A phenylalanine on a β-strand lay among the valine, threonine and asparagine side chains of this binding site, flanked by a helix and by a loop bearing a glutamate and a methionine. It belonged to the target, a DUF4286 domain-containing protein from a Bacteroidota bacterium.

Target sequence: MIIYNTTINVNDDIVDDFINWIKQKYIPKIIDTRLFIEVNLFEVLVEEEMGGITFSLQHSIRSIDDYNEFNEKYFQKFDKMFYDKFTNNYVTFSSILQKVEL

The starting design was a 92-residue minibinder: MNLLFKQLYLAFYAISPELREVMKKIRRAVKGFSEEQIARVAEKILERAERKFDVSELRSRGLITNVTAESIRLLREELEELLEEVEEAARQ

The predicted pose of the binder on its target:
Amino acid sequence: MIIYNTTINVNDDIVDDFINWIKQKYIPKIIDTRLFIEVNLFEVLVEEEMGGITFSLQHSIRSIDDYNEFNEKYFQKFDKMFYDKFTNNYVTFSSILQKVEL
Amino acid sequence: MNLLFKQLYLAFYAISPELREVMKKIRRAVKGFSEEQIARVAEKILERAERKFDVSELRSRGLITNVTAESIRLLREELEELLEEVEEAARQ
Repeated sequence: MIIYNTTINVNDDIVDDFINWIKQKYIPKIIDTRLFIEVNLFEVLVEEEMGGITFSLQHSIRSIDDYNEFNEKYFQKFDKMFYDKFTNNYVTFSSILQKVEL
Repeated sequence: MNLLFKQLYLAFYAISPELREVMKKIRRAVKGFSEEQIARVAEKILERAERKFDVSELRSRGLITNVTAESIRLLREELEELLEEVEEAARQ
């Protein structure tokens, strides 16, 4: 199982709009690609002195092949959706994680 | 605050405690800087990170690869040197 995690810092004045948009627009559309098991949004509680509010948007994916398909076919669409809605009010950092069976 | 700076801060904050601490000091040191000065600091940070990590997809995808304990330590040392330059500039 793969986790595609995107850490997102958003400016204070758009936090409520961001949460609502993730719920109403982003999650339905990304689930519609059929590449994701689930998508969850978390607030990061550790103070980092950056300003704004930091979230973790965690996408559960069955395999690296499905992640590669997302990257090739859909990434730019969703990147543009963020940009069109929130231009200059956010930054992201992403990581791709493989579950280690213990 | 400059978008590249914020992205680098977010990324390095997430990568390790060592990078987190030096980035916090740099952020504090640049508080009185103009947007142009902060952008120039961000580019210097990126230039040093390019020598230690693969940052070729940072701006486009938010991704950094080729991260090891040694590359983290070396980048921290480079950023401590940059911090001294920034603190000197801030005292002007």

All structures and binding changes described here were computed predictions, not laboratory observations. Each mutant was made from, and compared with, the best binder design so far, called the template.

The Arg27→Leu mutant looked like a better binder than the template in the prediction. In the binder's second helix, arginine had lain against target Glu49 and Met50 and hydrogen-bonded to their backbone. Leucine kept the packing without the bonds, and binder Tyr13 lost contact with target Glu48. Those interactions were apparently dispensable, although their loss did not explain the gain. Leu27 was carried forward.

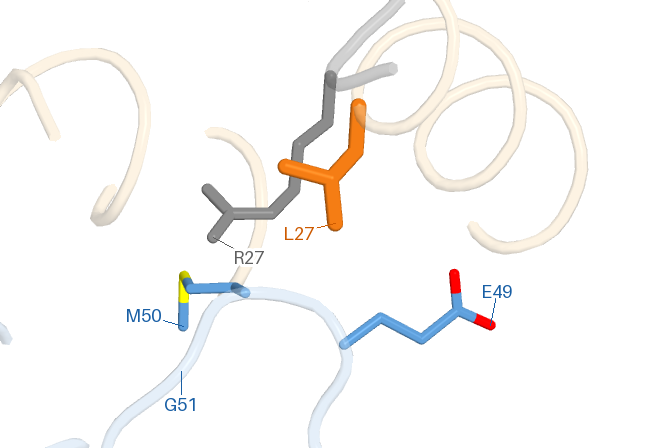
Arg27→Leu beside target Glu49, Met50 and Gly51, with the old side chain gray, the new one orange and target residues blue. Here and below, any dashes link polar atoms that lie close in one sampled model; the text follows the consensus of the predictions, so the two can differ.

Gln7→Ser seemed to hurt predicted binding. From the first helix, glutamine had rested on target Val91 and hydrogen-bonded to the backbone of Thr92. Serine only grazed Val91 and was probably too short to reach that backbone. Gln7 stayed.

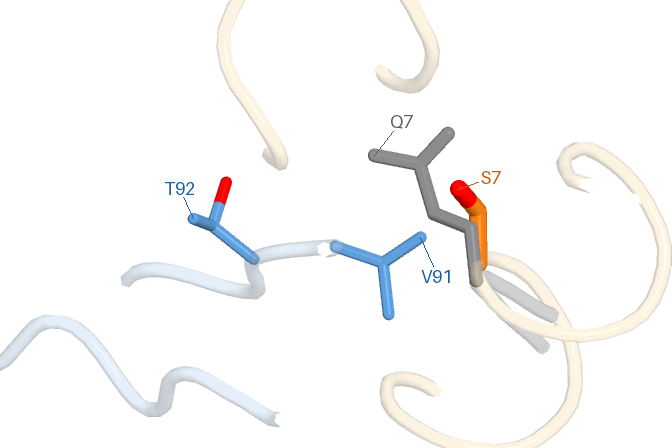
Gln7→Ser with target Val91 and Thr92.

Versus the template, Leu3→Phe/Lys24→Glu was predicted to bind far worse. Leu3, in the first helix, had contacted target Asn88, and Lys24, in the second, target Glu49. The mutant could not be placed reliably on the target, so its contacts were unknown. Repulsion between glutamates was plausible, as was a poor fit for the ring, but the pair could not separate these causes. Both mutations were dropped.

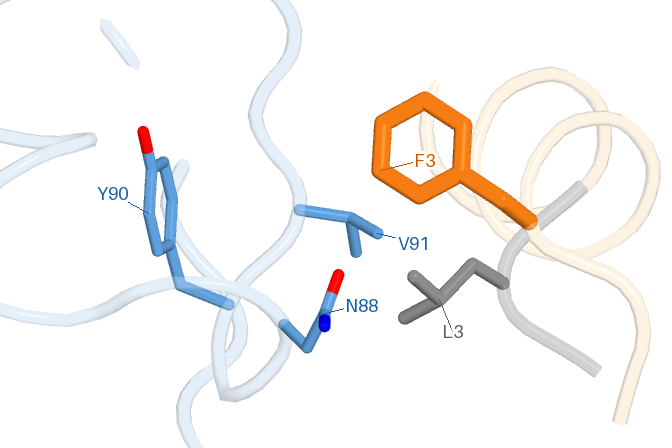
Leu3→Phe with target Asn88, Tyr90 and Val91.

Relative to the template, Leu27→Met made the modelled interaction weaker. Methionine met target Glu49 and Met50 just as leucine had, and binder Tyr13 gained a contact with target Val46. The contacts left the decline unexplained, and Leu27 remained.

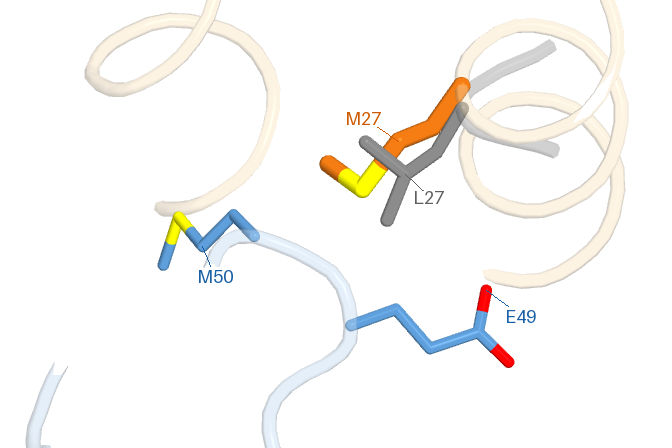
Leu27→Met with target Glu49 and Met50.

Lys6→Arg/Leu63→Glu appeared beneficial to computed binding. In the first helix, arginine preserved lysine's hydrogen bond to target Asn11 and its contacts with Met50 and Val91, while adding bonds to the side chain and backbone of Asn9. Its branched guanidinium group is well suited to serving several acceptors at once. In the binder's loop, position 63 exchanged packing against target Ser94 for a hydrogen bond to Tyr67. Binder Leu10 also gained contact with target Asn9. Either mutation could have driven the gain, and both entered the template.

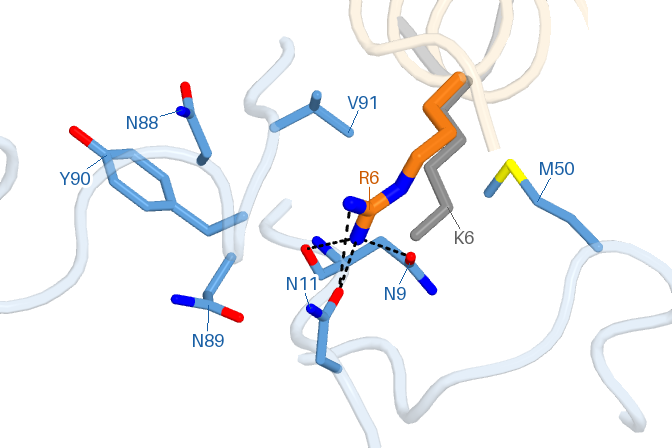
Lys6→Arg with target Asn9, Asn11, Met50 and Val91.

The Arg6→Gln mutant looked like a worse binder than this new template in the model. Glutamine still lay against target Met50 and Val91 but made no hydrogen bonds to Asn9 or Asn11. This suggested that position 6 needed a donor long enough to reach the asparagines, and Arg6 was kept.

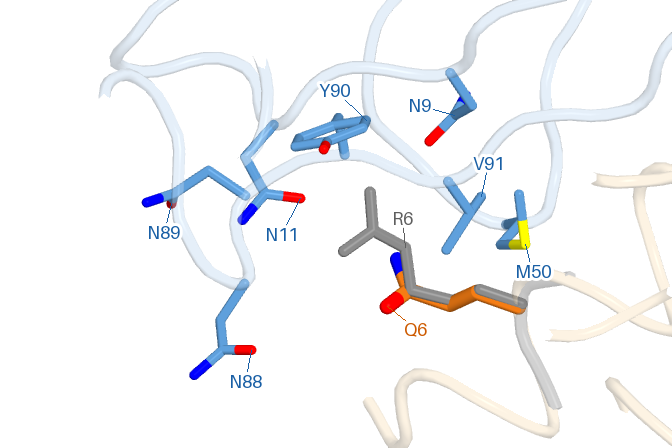
Arg6→Gln with target Asn9, Asn11, Met50 and Val91.

Leu3→Phe, on its own, seemed to hurt predicted binding badly. The side chain's contact shifted from target Asn88 to Val91, and binder Arg61 gained a hydrogen bond to target Tyr67. The rigid ring may have fitted poorly where leucine had sat. This rejected mutant showed that Phe3 could cause a large decline without Glu24.

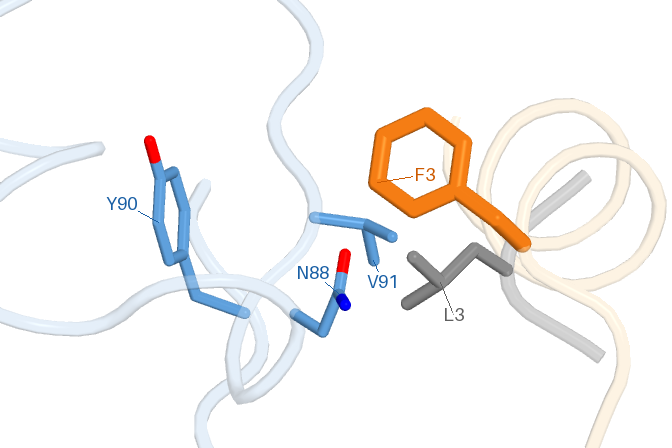
Leu3→Phe beside target Asn88, Tyr90 and Val91.

Against the template, Ala14→Val was computed to bind better. Both side chains touched target Phe93 from the first helix. Valine's two extra methyl groups probably covered more of the aromatic ring, improving an existing hydrophobic contact without adding a new partner. Val14 joined the template.

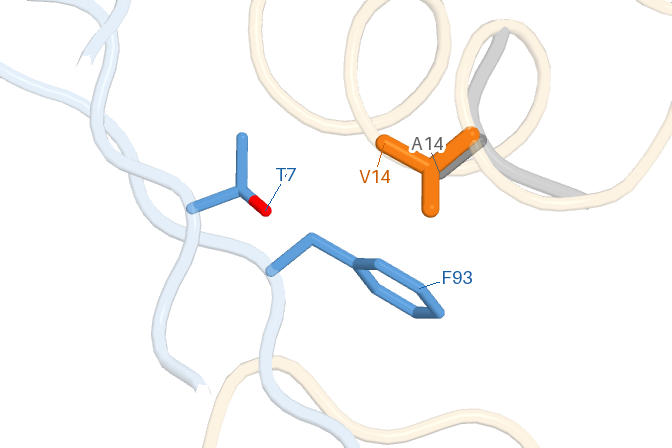
Ala14→Val with target Thr7 and Phe93.

Asn66→Gly made the predicted interaction neither stronger nor weaker. This loop position had no persistent contact with the target as either residue, which fitted the neutral result. The template kept Asn66.

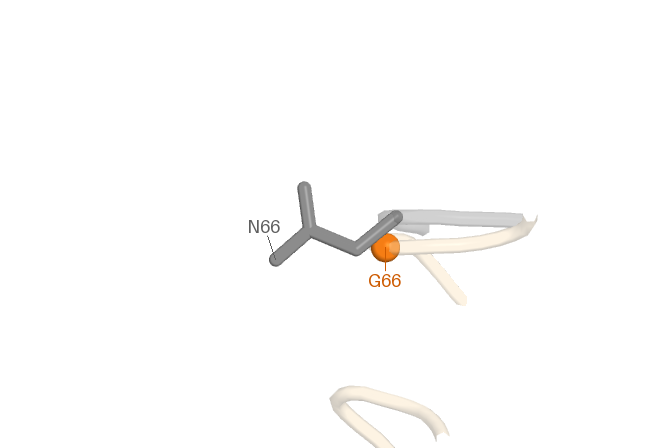
Asn66→Gly, with no target residue near enough to be drawn.

Lys24→Arg/Ser60→Pro appeared detrimental to modelled binding. Arginine leaned on target Glu49 as lysine had. In the binder's loop, serine had brushed target Phe75, and proline brushed both Phe75 and Asp79. Proline restricts the backbone and might have strained the loop, but neither mutation was tested alone. Neither was kept.

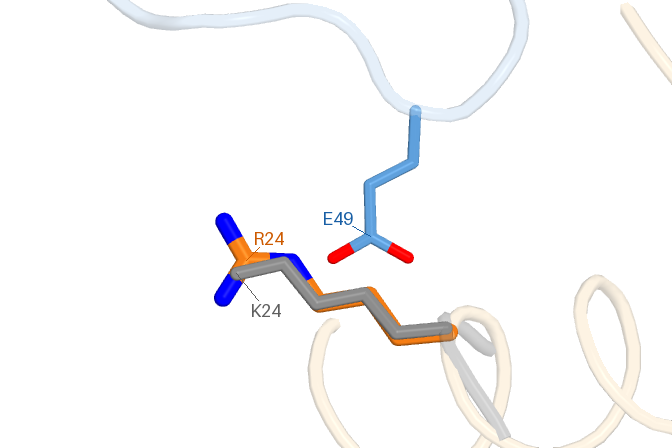
Lys24→Arg with target Glu49.

The Ser60→Thr mutant looked like neither a better nor a worse binder in the prediction. Like proline, threonine added a glancing contact with target Asp79 to serine's with Phe75. Such light contacts apparently counted for little, and Ser60 stayed.

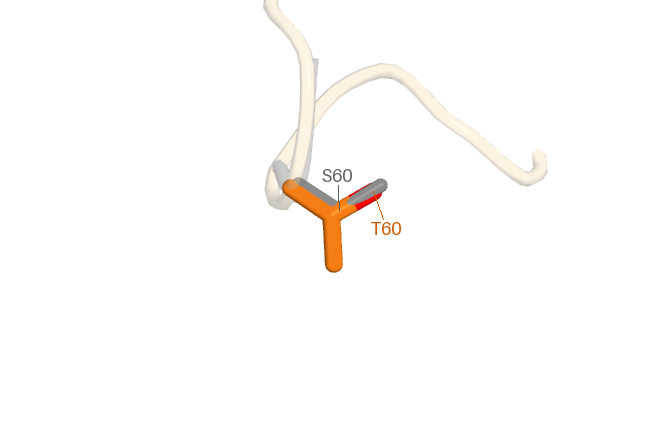
Ser60→Thr, with no target residue near enough to be drawn.

Ile38→Lys/Gly62→Phe seemed to hurt computed binding severely. Position 38, in the third helix, had no lasting target contact before or after. In the loop, Gly62 had formed a backbone-to-backbone hydrogen bond with target Ser94, whereas phenylalanine lost it and only skimmed Thr92 and Phe93. New contacts from binder Met1 and Leu10 to target Met50, and a hydrogen bond from binder Ser60 to target Asp79, did not compensate. Glycine probably let the two backbones approach closely, though Lys38 might also have disturbed the binder's fold. The pair was discarded.

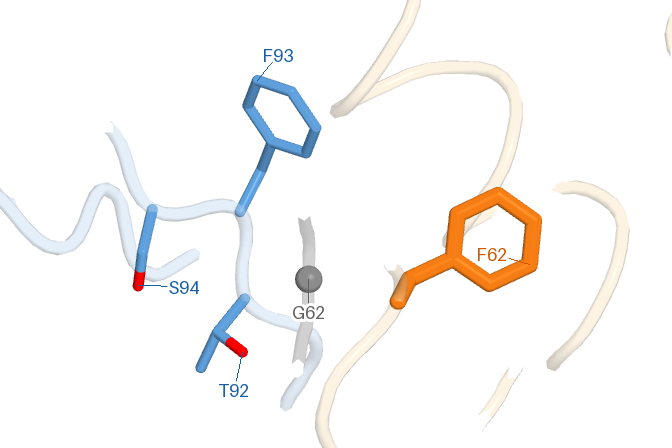
Gly62→Phe with target Thr92, Phe93 and Ser94.

Versus the template, Arg28→Lys was expected to bind about equally well. Arginine had formed a salt bridge from the second helix to target Glu49, while lysine made no stable contact. The bridge may have been worth little, as is common where water competes for the charges. Arg28 was retained.

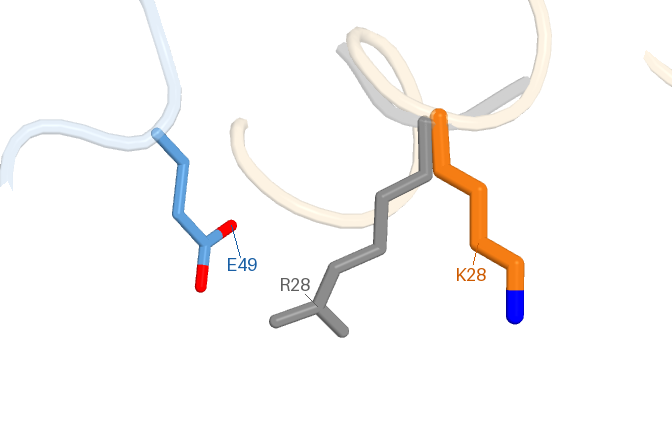
Arg28→Lys with target Glu49.

Leu27→Tyr left the modelled interaction about as strong as the template's. Tyrosine maintained the contacts with target Glu49 and Met50 and added a hydrogen bond to the Glu49 backbone. As with the original arginine, bonding to this backbone brought no evident advantage over leucine, which stayed.

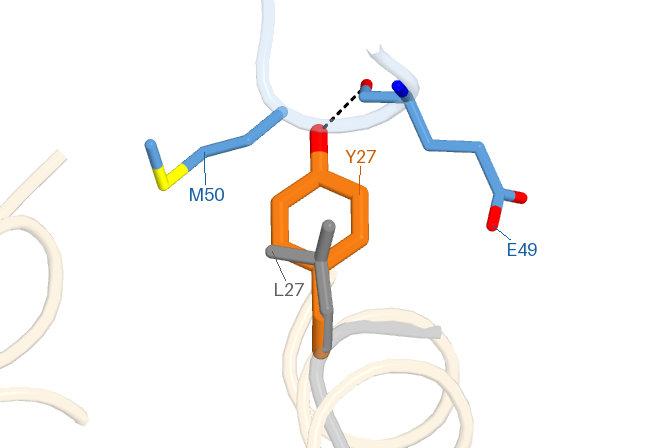
Leu27→Tyr with target Glu49 and Met50.

Ile15→Ser appeared detrimental to predicted binding. Isoleucine, in the first helix, had pressed against target Phe93, which the small, polar serine scarcely reached. Binder Gln7 also lost its contact with target Val91, while binder Lys24 gained a salt bridge to target Glu49. The loss of hydrophobic cover probably outweighed that bridge, and Ile15 remained.

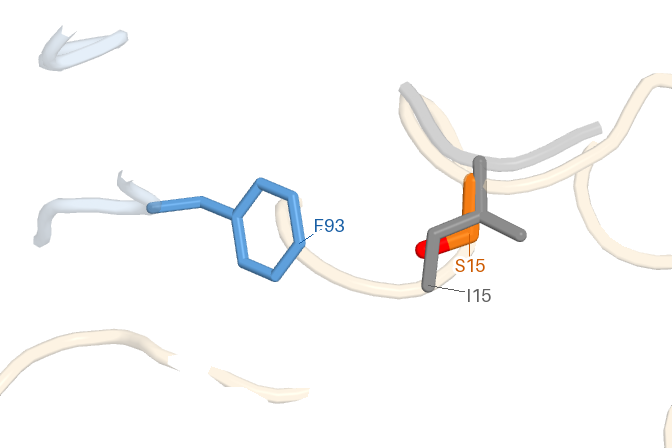
Ile15→Ser with target Phe93.

The Arg61→Val mutant looked like a far worse binder than the template in the model. From the binder's loop, arginine had lain against Phe75 and hydrogen-bonded to Asn71 on the target's helix. Valine kept only the Phe75 contact, suggesting that arginine's reach and polar tip mattered greatly. Arg61 was kept.

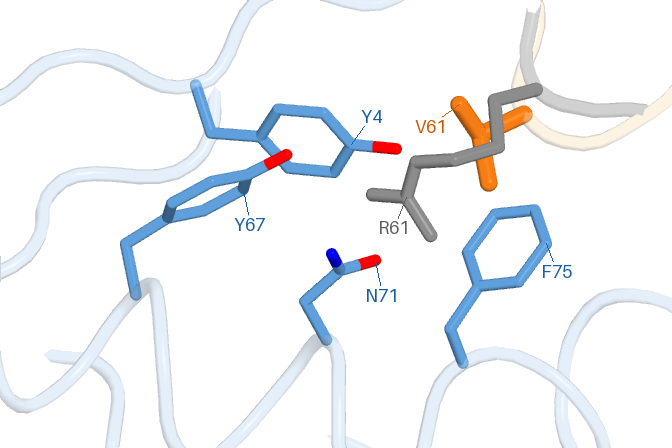
Arg61→Val with target Tyr4, Tyr67, Asn71 and Phe75.

Leu10→Ile seemed not to matter for computed binding. At this first-helix position, isoleucine lost target Asn9 but still touched Thr7, Val91, Thr92 and Phe93. A hydrophobic side chain of equal size apparently covered the strands about as well. The template kept Leu10.

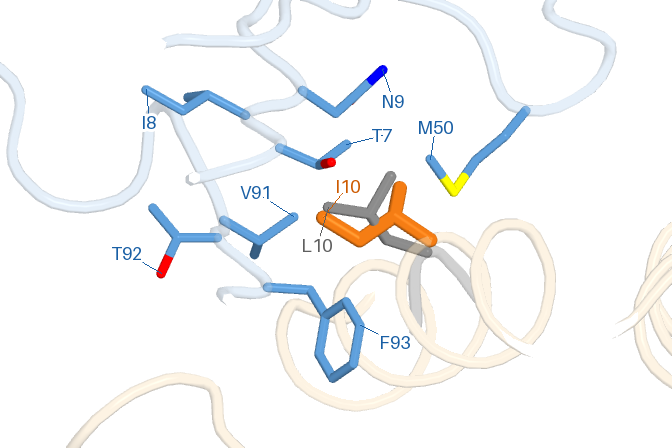
Leu10→Ile with target Thr7, Asn9, Val91, Thr92 and Phe93.

Compared with the template, Leu3→Phe/Ile64→Trp was predicted to bind far worse. Phe3 again traded target Asn88 for Val91, while tryptophan in the loop contacted target Phe93 as isoleucine had. Binder Gln7 and Leu10 lost their packing with target Val91 and Asn9, respectively, and binder Tyr13 gained target Val46. Because Phe3 alone had been so damaging, the effect of Trp64 could not be judged. Neither was adopted.

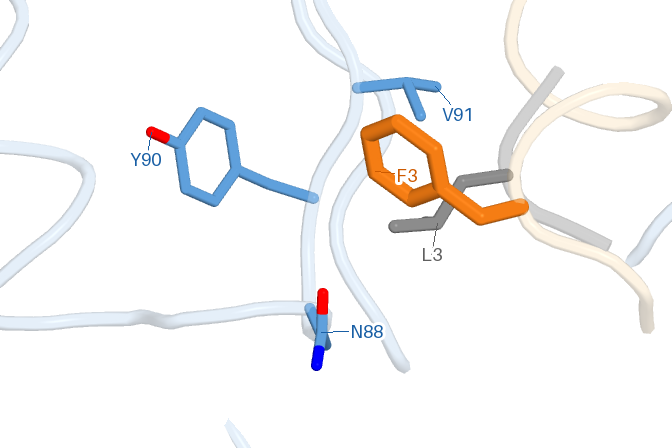
Leu3→Phe near target Asn88, Tyr90 and Val91.

The best design overall carried Lys6→Arg/Ala14→Val/Arg27→Leu/Leu63→Glu. It was predicted to bind far better than the starting design, and its interface was modelled with confidence.

Final sequence: MNLLFRQLYLAFYVISPELREVMKKILRAVKGFSEEQIARVAEKILERAERKFDVSELRSRGEITNVTAESIRLLREELEELLEEVEEAARQ

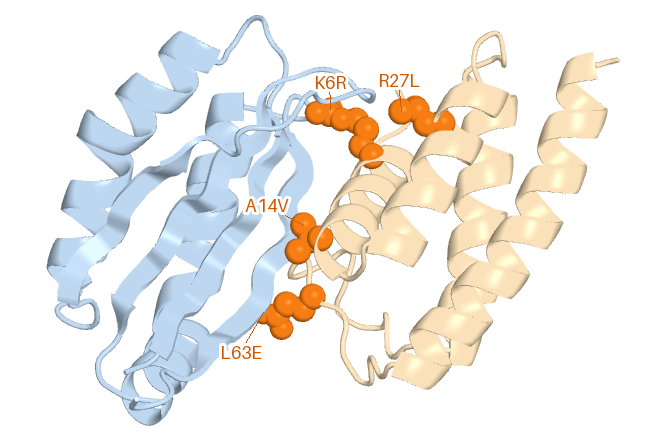
The whole final complex, with the target pale blue, the binder pale orange and side chains that differ from the start as orange spheres.

The predictions favored a binder that surrounded target Phe93 with aliphatic side chains: leucine or isoleucine at 10, valine over alanine at 14 and isoleucine at 15, alongside Ala11 and Ile64. Around that patch they favored long hydrogen-bonding side chains, with binder Arg6 reaching target Asn9 and Asn11, Gln7 the target's Thr92 backbone, and Arg61 target Asn71. The preferred loop also had Gly62 against the target's Ser94 backbone and Glu63 bonded to target Tyr67, although those positions were changed only in double mutants. Beside target Glu49 and Met50, leucine or tyrosine at 27 fared better than arginine or methionine. The clearest things to avoid were phenylalanine at 3 and valine at 61, followed by shorter side chains at 6, 7 or 15 that gave up hydrogen bonds or hydrophobic cover.